The starting design is an 88-residue helical minibinder that lays its second and third helices against a largely helical patch of CtsR, a transcriptional regulator from Bacillota. All structures and binding outcomes here are computed from modelled complexes, not measured.

Target sequence: MKLSNIIEDFINEMLKESVGGEIELQRNALADKFSCVPSQINYVISTRFSPEKGYLVESRRGGGGYIRITRVASGDRSMRLMHVINSIGVQIAYGDACAIIKNCYDYDLIDQDMAKIMVSAITDKALPVKQPARDKIRACILKNMLVAVA

Starting binder: SLRRRLERLIRRLEEAEELARGEDPDLARKAGVFRRYMEDSLRRLDRAERGGSEEERRRAEAEARDAIDNLEEFIESQPDMRELMARV

Predicted starting complex, target first:
Amino acid sequence: MKLSNIIEDFINEMLKESVGGEIELQRNALADKFSCVPSQINYVISTRFSPEKGYLVESRRGGGGYIRITRVASGDRSMRLMHVINSIGVQIAYGDACAIIKNCYDYDLIDQDMAKIMVSAITDKALPVKQPARDKIRACILKNMLVAVA
Amino acid sequence: SLRRRLERLIRRLEEAEELARGEDPDLARKAGVFRRYMEDSLRRLDRAERGGSEEERRRAEAEARDAIDNLEEFIESQPDMRELMARV
Repeated sequence: MKLSNIIEDFINEMLKESVGGEIELQRNALADKFSCVPSQINYVISTRFSPEKGYLVESRRGGGGYIRITRVASGDRSMRLMHVINSIGVQIAYGDACAIIKNCYDYDLIDQDMAKIMVSAITDKALPVKQPARDKIRACILKNMLVAVA
Repeated sequence: SLRRRLERLIRRLEEAEELARGEDPDLARKAGVFRRYMEDSLRRLDRAERGGSEEERRRAEAEARDAIDNLEEFIESQPDMRELMARV
């Protein structure tokens, strides 16, 4: 397993256990823990915990500076779900709907039971209508289920 | 302007949320989720305007515009929300 992945997994575990999705790290302490140079820590943070991926990173200057990582979306589960809802168009095929539901489960936005129920509700068997109405109804139902749990 | 459009939608959602409270708790909850989503969009705009590059500002504006457009379309597709929003 690559060192970058190990460091990322450790930070993710800290975020998962944190109150409010915020943690503080000492750059040198983390480098010592993983027996690496501080630049490797900076690399992981800049590439894996970027604003594009839903993180706010704050750092203080100086040798004893801290790094504060906040998962912007973790305290706003509803906001993450609304972003997903907005990505769904007026129609969606079963396979694409399953991929969205799996992604929501993978990011802890819904639990396993919710995911199973949602998939079951939008199968072709559950929607005995002709295309394009089937895909349109599937999109509507999926959006409504996601709003209900947001 | 985009900001004024967003601020107006937030106020309408606040009023809709309050109007539905006690009458239709599920509808009030949905209005609250929509309000908080729009408030998040406003915060992203403010952040980009204060410290963002031109590219970041342009991106934040495009995202906010899309979020507003998509939310209004979603509301329009739901008769209960459409009727609620017409009351405010």

On binder helix 2, Arg29 hydrogen-bonds to the target backbone at Val147, Ala148 and Ala150, while Lys30 rests against Val147. The binder's Val33, Phe34 and Tyr37 gather around target Met82, and Tyr37 also hydrogen-bonds to target Asn86. From helix 3, Phe74 covers target Ile85, Lys143 and Val147. Each variant is compared with the parent, the best design so far, and its substitutions are kept only if it does better.

With p.Arg36Glu and p.Asp40Lys, the modelled interface deteriorates. Binder Arg36 and Asp40 both lie by target Met79, and reversing their charges leaves no reliable placement. Glu36 may be repelled by the target's nearby Asp76.

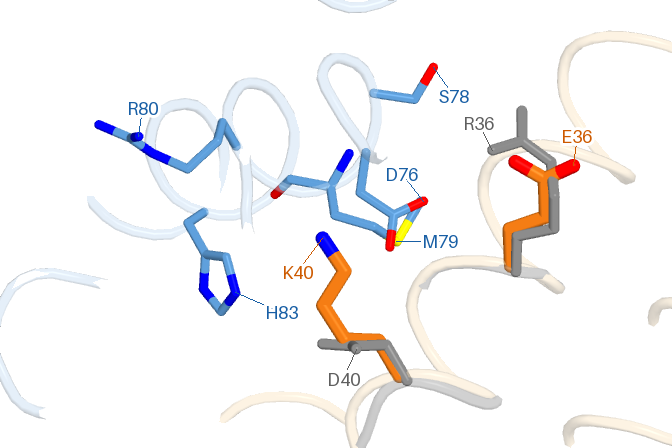
p.Asp40Lys and p.Arg36Glu near target Asp76, Met79 and His83, with old side chains gray, new ones orange and target residues blue. Dashes in these pictures mark polar contacts in a single prediction; the text counts only contacts that most of the models share.

The pair p.Asp66Asn and p.Gln78Asn is predicted to strengthen binding greatly, and becomes the parent. Binder Asn66 only grazes target Asn86, and the shorter Asn78 loses a hydrogen bond to target Asn144, so the gain probably comes from the accompanying shift in pose. Binder Arg36 now forms a salt bridge with target Asp76, Val33 reaches target Met79, and the Ala67 backbone hydrogen-bonds to target Asn86.

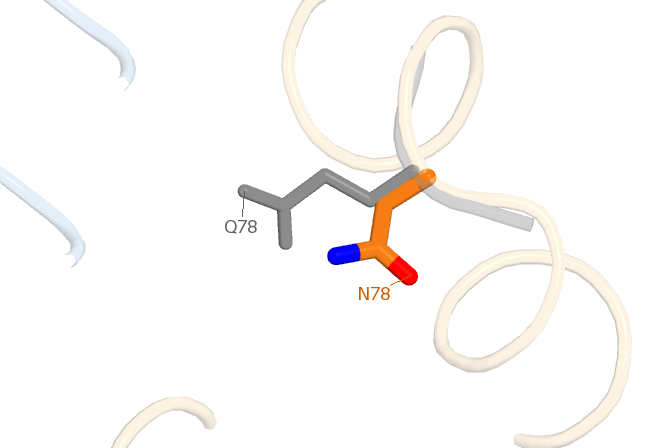
p.Gln78Asn, with no target residue close enough to be drawn.

Combining p.Arg36Gly with p.Tyr37His makes the modelled interface much worse. Glycine gives up the salt bridge to target Asp76 and may loosen the helix. Histidine still lies against target Met82 and His83, but lacks tyrosine's hydrogen bond to Asn86.

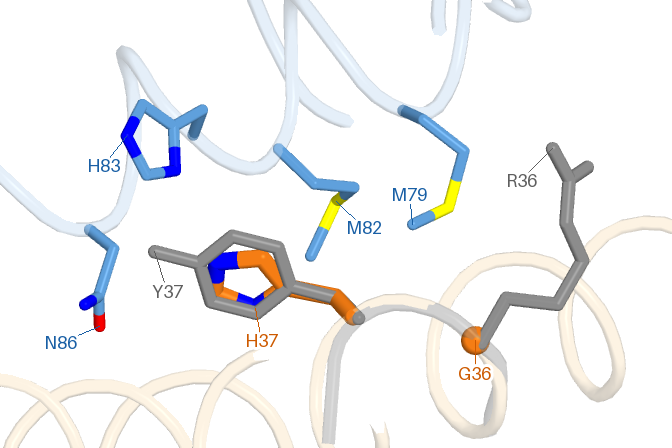
p.Tyr37His and p.Arg36Gly beside target Met79, Met82, His83 and Asn86.

A variant carrying p.Arg36Asn and p.Glu63Gln is predicted to weaken binding. Short, neutral Asn36 cannot replace the bridge to target Asp76 and only skims Met79. Binder Gln63 makes glancing contact with target His83 and Asn86, apparently too little to compensate.

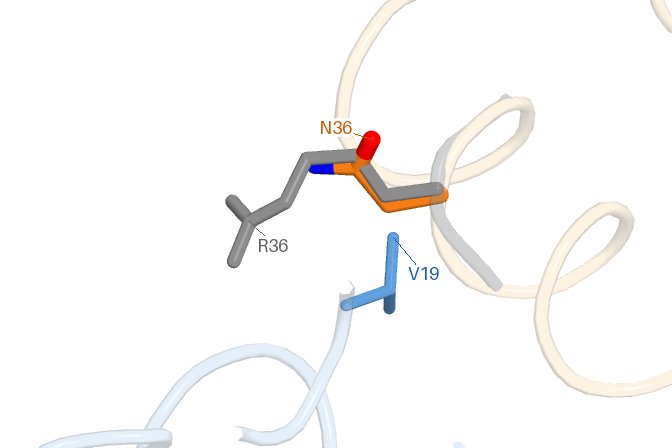
p.Arg36Asn, with target Val19.

With p.Arg36Tyr and p.Asn70Gln, the modelled interface deteriorates sharply, and the binder's position becomes uncertain. Tyrosine cannot supply the charge that pairs with target Asp76, and the longer glutamine may disturb the hydrogen bonds that binder Asn70 makes to target Asn86 and Lys143.

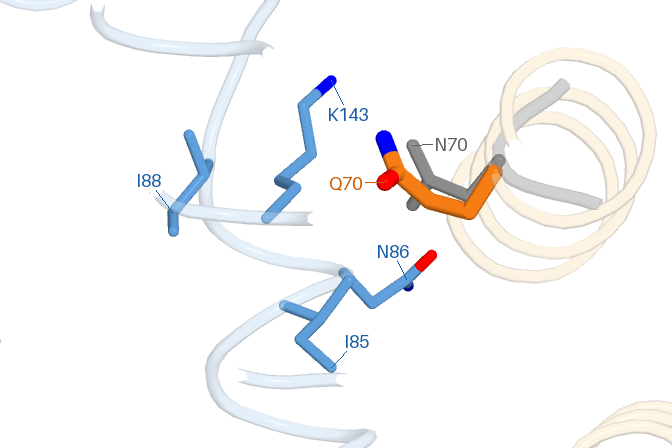
p.Asn70Gln among target Ile85, Asn86, Ile88 and Lys143.

Together, p.Phe34His and p.Glu73Gln are predicted to weaken binding considerably. Binder Phe34 spans target Met82 and Val147, whereas the more polar histidine keeps only Met82. Neutralizing binder Glu73 trades a salt bridge with target Lys143 for a hydrogen bond to Asn144, and binder Asn70 loses its hydrogen bonds as the pose shifts.

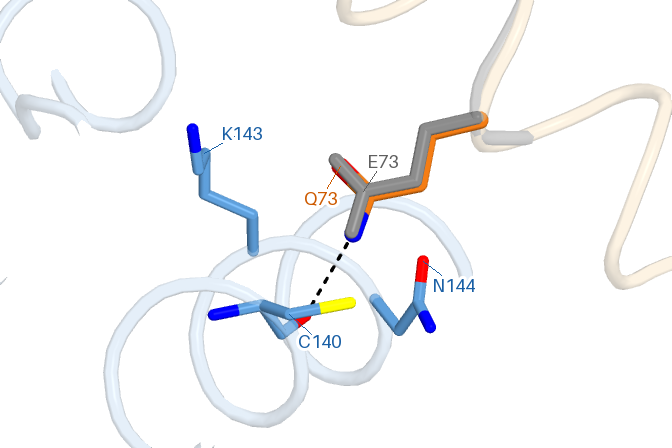
p.Glu73Gln beside target Cys140, Lys143 and Asn144.

The combination of p.Arg29Phe, p.Phe34His and p.Asn70Glu also brings a large predicted loss, with no dependable pose. Phenylalanine cannot donate Arg29's hydrogen bonds to the target backbone, histidine is less suited to a nonpolar patch, and glutamate lacks Asn70's donor group. Any of these could contribute.

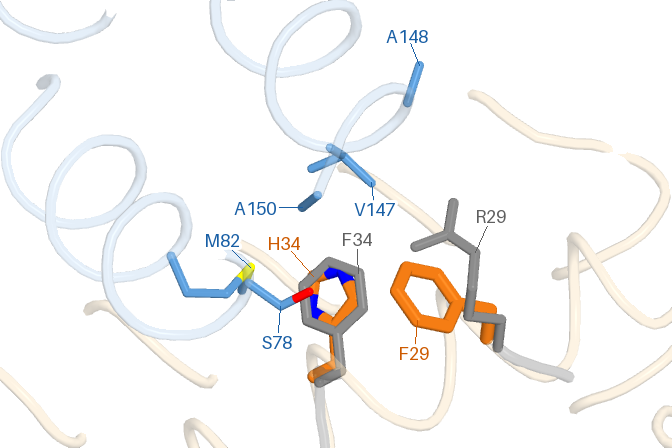
p.Arg29Phe and p.Phe34His near target Met82, Val147, Ala148 and Ala150.

Under p.Phe34Leu, p.Arg36Ile and p.Glu73Ala, the modelled interface deteriorates badly. The salt bridges to target Asp76 and Lys143 both disappear, and the binder docks differently, with Leu34 on target Met79 and Met82 and Ala73 on Val147. The charge pairs may be what holds the parent in register.

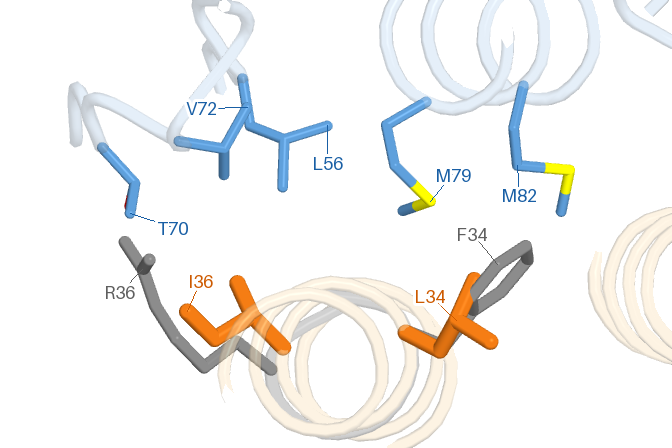
p.Arg36Ile and p.Phe34Leu with target Leu56, Thr70, Val72, Met79 and Met82.

Pairing p.Phe34Glu with p.Arg44Leu is predicted to weaken binding severely, and the binder cannot be placed reliably. Its Arg44 merely brushes target His83 in the parent, so the likelier cause is a carboxylate where a ring covered target Met82 and Val147.

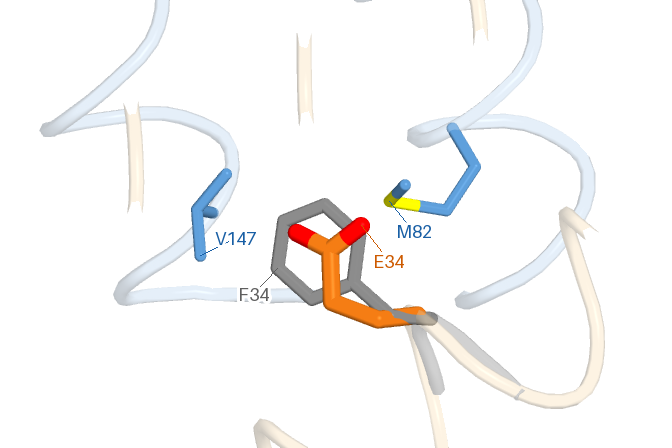
p.Phe34Glu beside target Met82 and Val147.

With p.Arg29Ile and p.Arg36Asn, the modelled interface is far poorer and the pose is unresolved. Isoleucine cannot hydrogen-bond to the backbone of target Ala148 and Ala150, and asparagine forfeits the Asp76 bridge. The loss exceeds that of the earlier Asn36 variant, suggesting that binder Arg29 matters too.

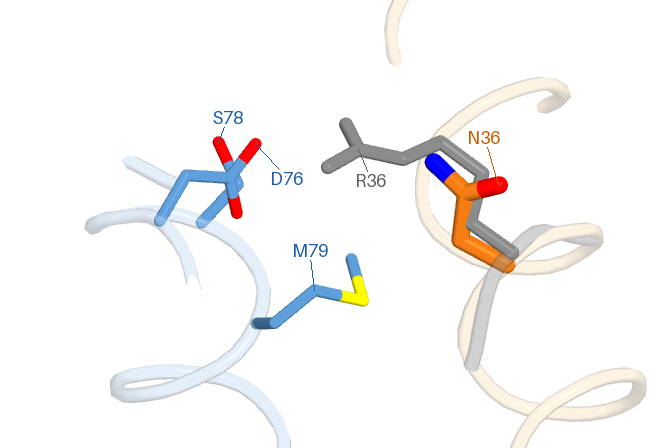
p.Arg36Asn near target Asp76, Ser78 and Met79.

Introducing p.Arg29Tyr, p.Arg36Asn and p.Glu73Met is predicted to weaken binding greatly. No trustworthy pose emerges, plausibly because the side chains that grip the target's C-terminal backbone, Asp76 and Lys143 are all replaced at once.

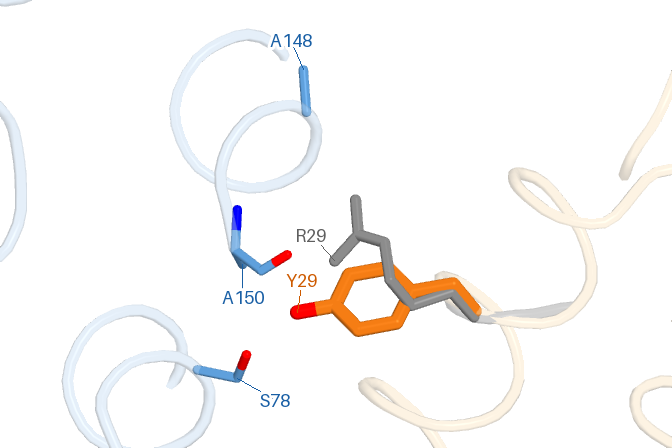
p.Arg29Tyr near target Ser78, Ala148 and Ala150.

The modelled interface deteriorates steeply with p.Arg36Met and p.Glu73Leu. Binder Met36 just reaches target Met79 and Leu73 leans on target Lys143, but neither can form a salt bridge. Binder Tyr37 and Ala67 also lose their hydrogen bonds to target Asn86. Nonpolar bulk seems a poor substitute for these charges.

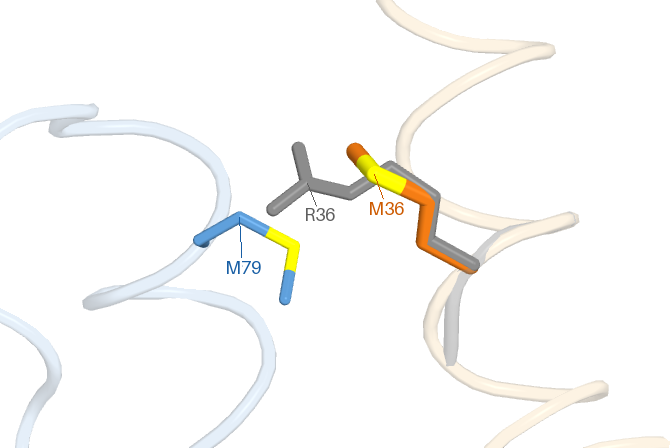
p.Arg36Met beside target Met79.

For p.Arg29Tyr with p.Arg44His, the prediction is much weaker binding. Binder Tyr29 leaves the target's C-terminus for Ser74 and Gly75, hydrogen-bonding to the glycine backbone, while His44 makes no lasting contact. Since Arg44 contributes little contact in the parent, losing Arg29 is the more probable explanation.

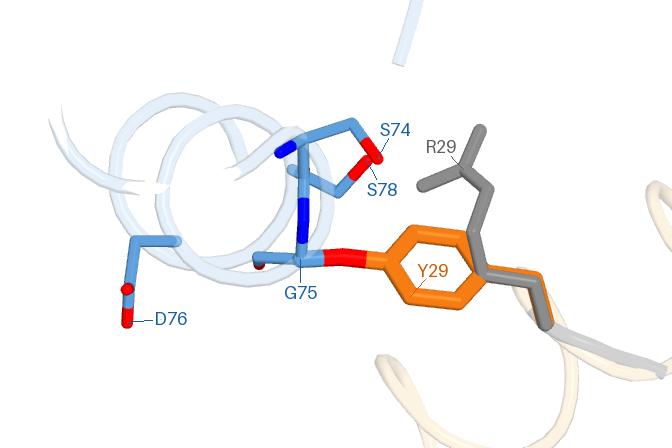
p.Arg29Tyr by target Ser74, Gly75, Asp76 and Ser78.

With p.Arg44Glu, p.Glu63Gln and p.Phe74Tyr, the modelled interface improves, and all three are carried forward. Binder Glu44 stays clear of the target, Gln63 settles more closely against target Asn86, and Tyr74 keeps the ring contact with target Val147. In the shifted pose, binder Asn66 gains a hydrogen bond to Asn86 as Tyr37 loses its own. Neutral amides may suit this polar spot, though no substitution can be credited alone.

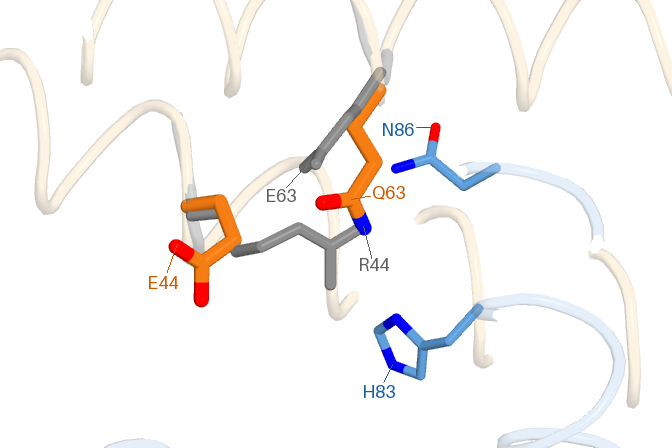
p.Glu63Gln and p.Arg44Glu near target His83 and Asn86.

Adding p.Asp40Leu and p.Met81Phe is predicted to strengthen binding, giving a new parent. Binder Asp40 only skirted target Met79 and His83, and neither new side chain holds a target contact, so the effect is presumably indirect. The pose adjusts, with binder Arg29 exchanging a hydrogen bond to target Ser78 for bonds to the backbone of Val147 and Ala148.

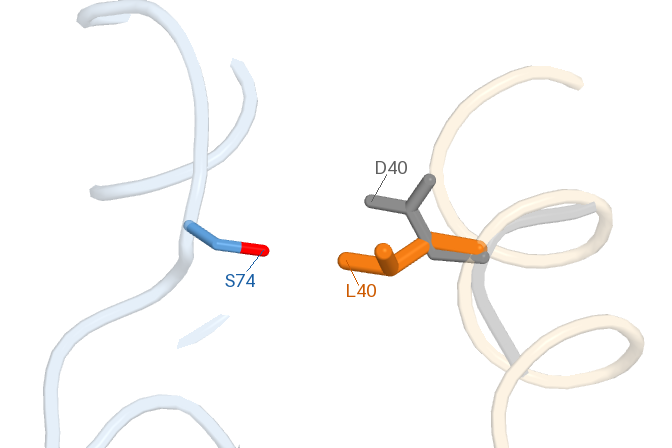
p.Asp40Leu, with target Ser74.

With p.Val33Thr and p.Asn70Gln, the modelled interface deteriorates markedly. Threonine brings a hydroxyl to a nonpolar site and slips from target Met79 toward Ser78, while keeping Met82. Binder Gln70 lies against target Ile85 and Lys143 without asparagine's hydrogen bond to the lysine, and Arg29 lets go of target Val147 and Ala148.

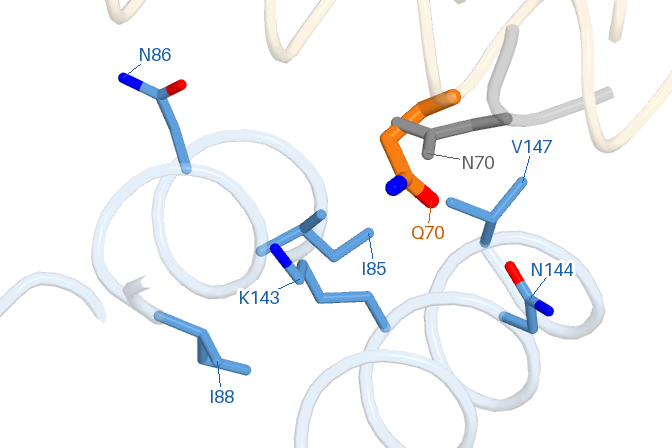
p.Asn70Gln among target Ile85, Asn86, Lys143 and Val147.

The substitutions p.Val33Ser and p.Asn66Tyr are predicted to weaken binding substantially. Binder Ser33 abandons target Met79 and Met82 to hydrogen-bond with Ser78. The bulky Tyr66 rests on target Gly89 instead of bonding to the Asn86 backbone, and binder Arg29 loses its hold on the target's C-terminus.

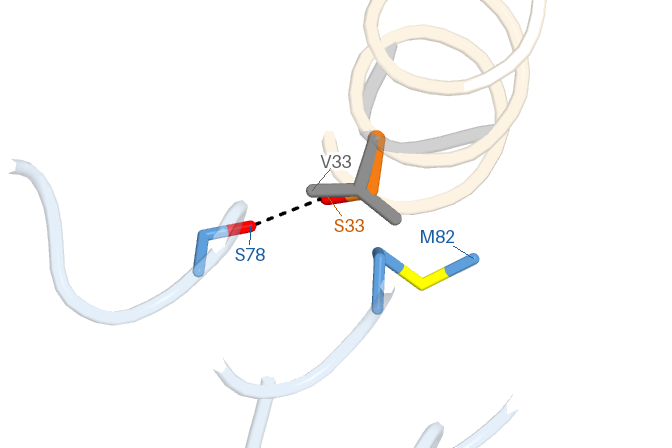
p.Val33Ser beside target Ser78 and Met82.

With p.Phe34Glu, p.Arg59Ser and p.Ala67Asp, the modelled interface deteriorates drastically and no convincing pose remains. Binder Arg59 has no stable target contact to lose. More likely, Glu34 is ill suited to target Met82 and Val147, and Asp67 may crowd the place where the binder backbone meets target Asn86.

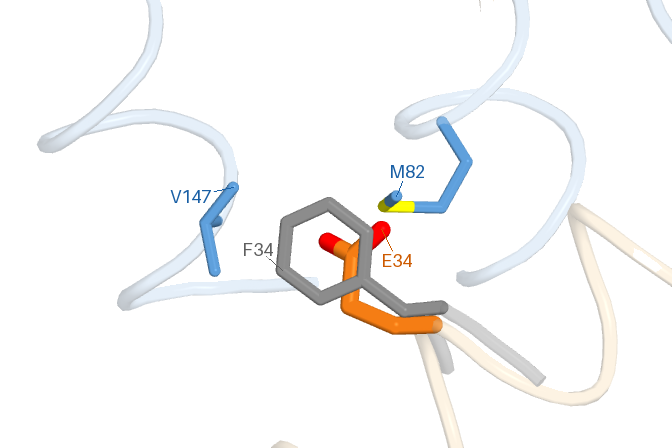
p.Phe34Glu against target Met82 and Val147.

The best design overall carries p.Asp40Leu, p.Arg44Glu, p.Glu63Gln, p.Asp66Asn, p.Phe74Tyr, p.Gln78Asn and p.Met81Phe. It is confidently modelled and predicted to bind far more strongly than the start. In this complex, binder Tyr37 hydrogen-bonds to target His83 and Asn86, and Asn78 reaches target Asn144.

Final binder: SLRRRLERLIRRLEEAEELARGEDPDLARKAGVFRRYMELSLRELDRAERGGSEEERRRAEAQARNAIDNLEEYIESNPDFRELMARV

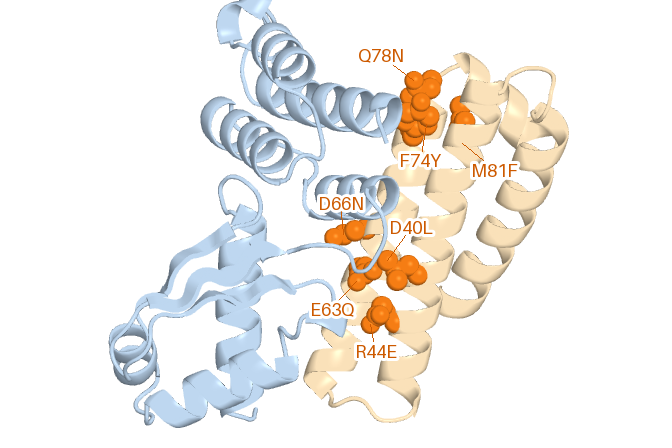
The whole final complex, with the target pale blue, the binder pale orange and side chains that differ from the start as orange spheres.

Against CtsR, the predictions favor a nonpolar center ringed by specific polar contacts. The target's Met79, Met82 and Val147 are best covered by binder Val33, Phe34, Tyr37 and an aromatic ring at 74. Around them, the models prefer arginine at 29 for the target's C-terminal backbone, arginine at 36 for target Asp76, and asparagine at 70 and glutamate at 73 for target Lys143. Near target Asn86, they favor neutral amides at binder positions 63 and 66 and a small residue at 67, while 40 and 44 need no direct contact.

Because substitutions always came in groups, these assignments are inferences. With that caveat, the predictions argue against polar or charged replacements at binder positions 33 and 34, lengthening Asn70, and giving up the charge at 29, 36 or 73, even for a side chain that finds another contact.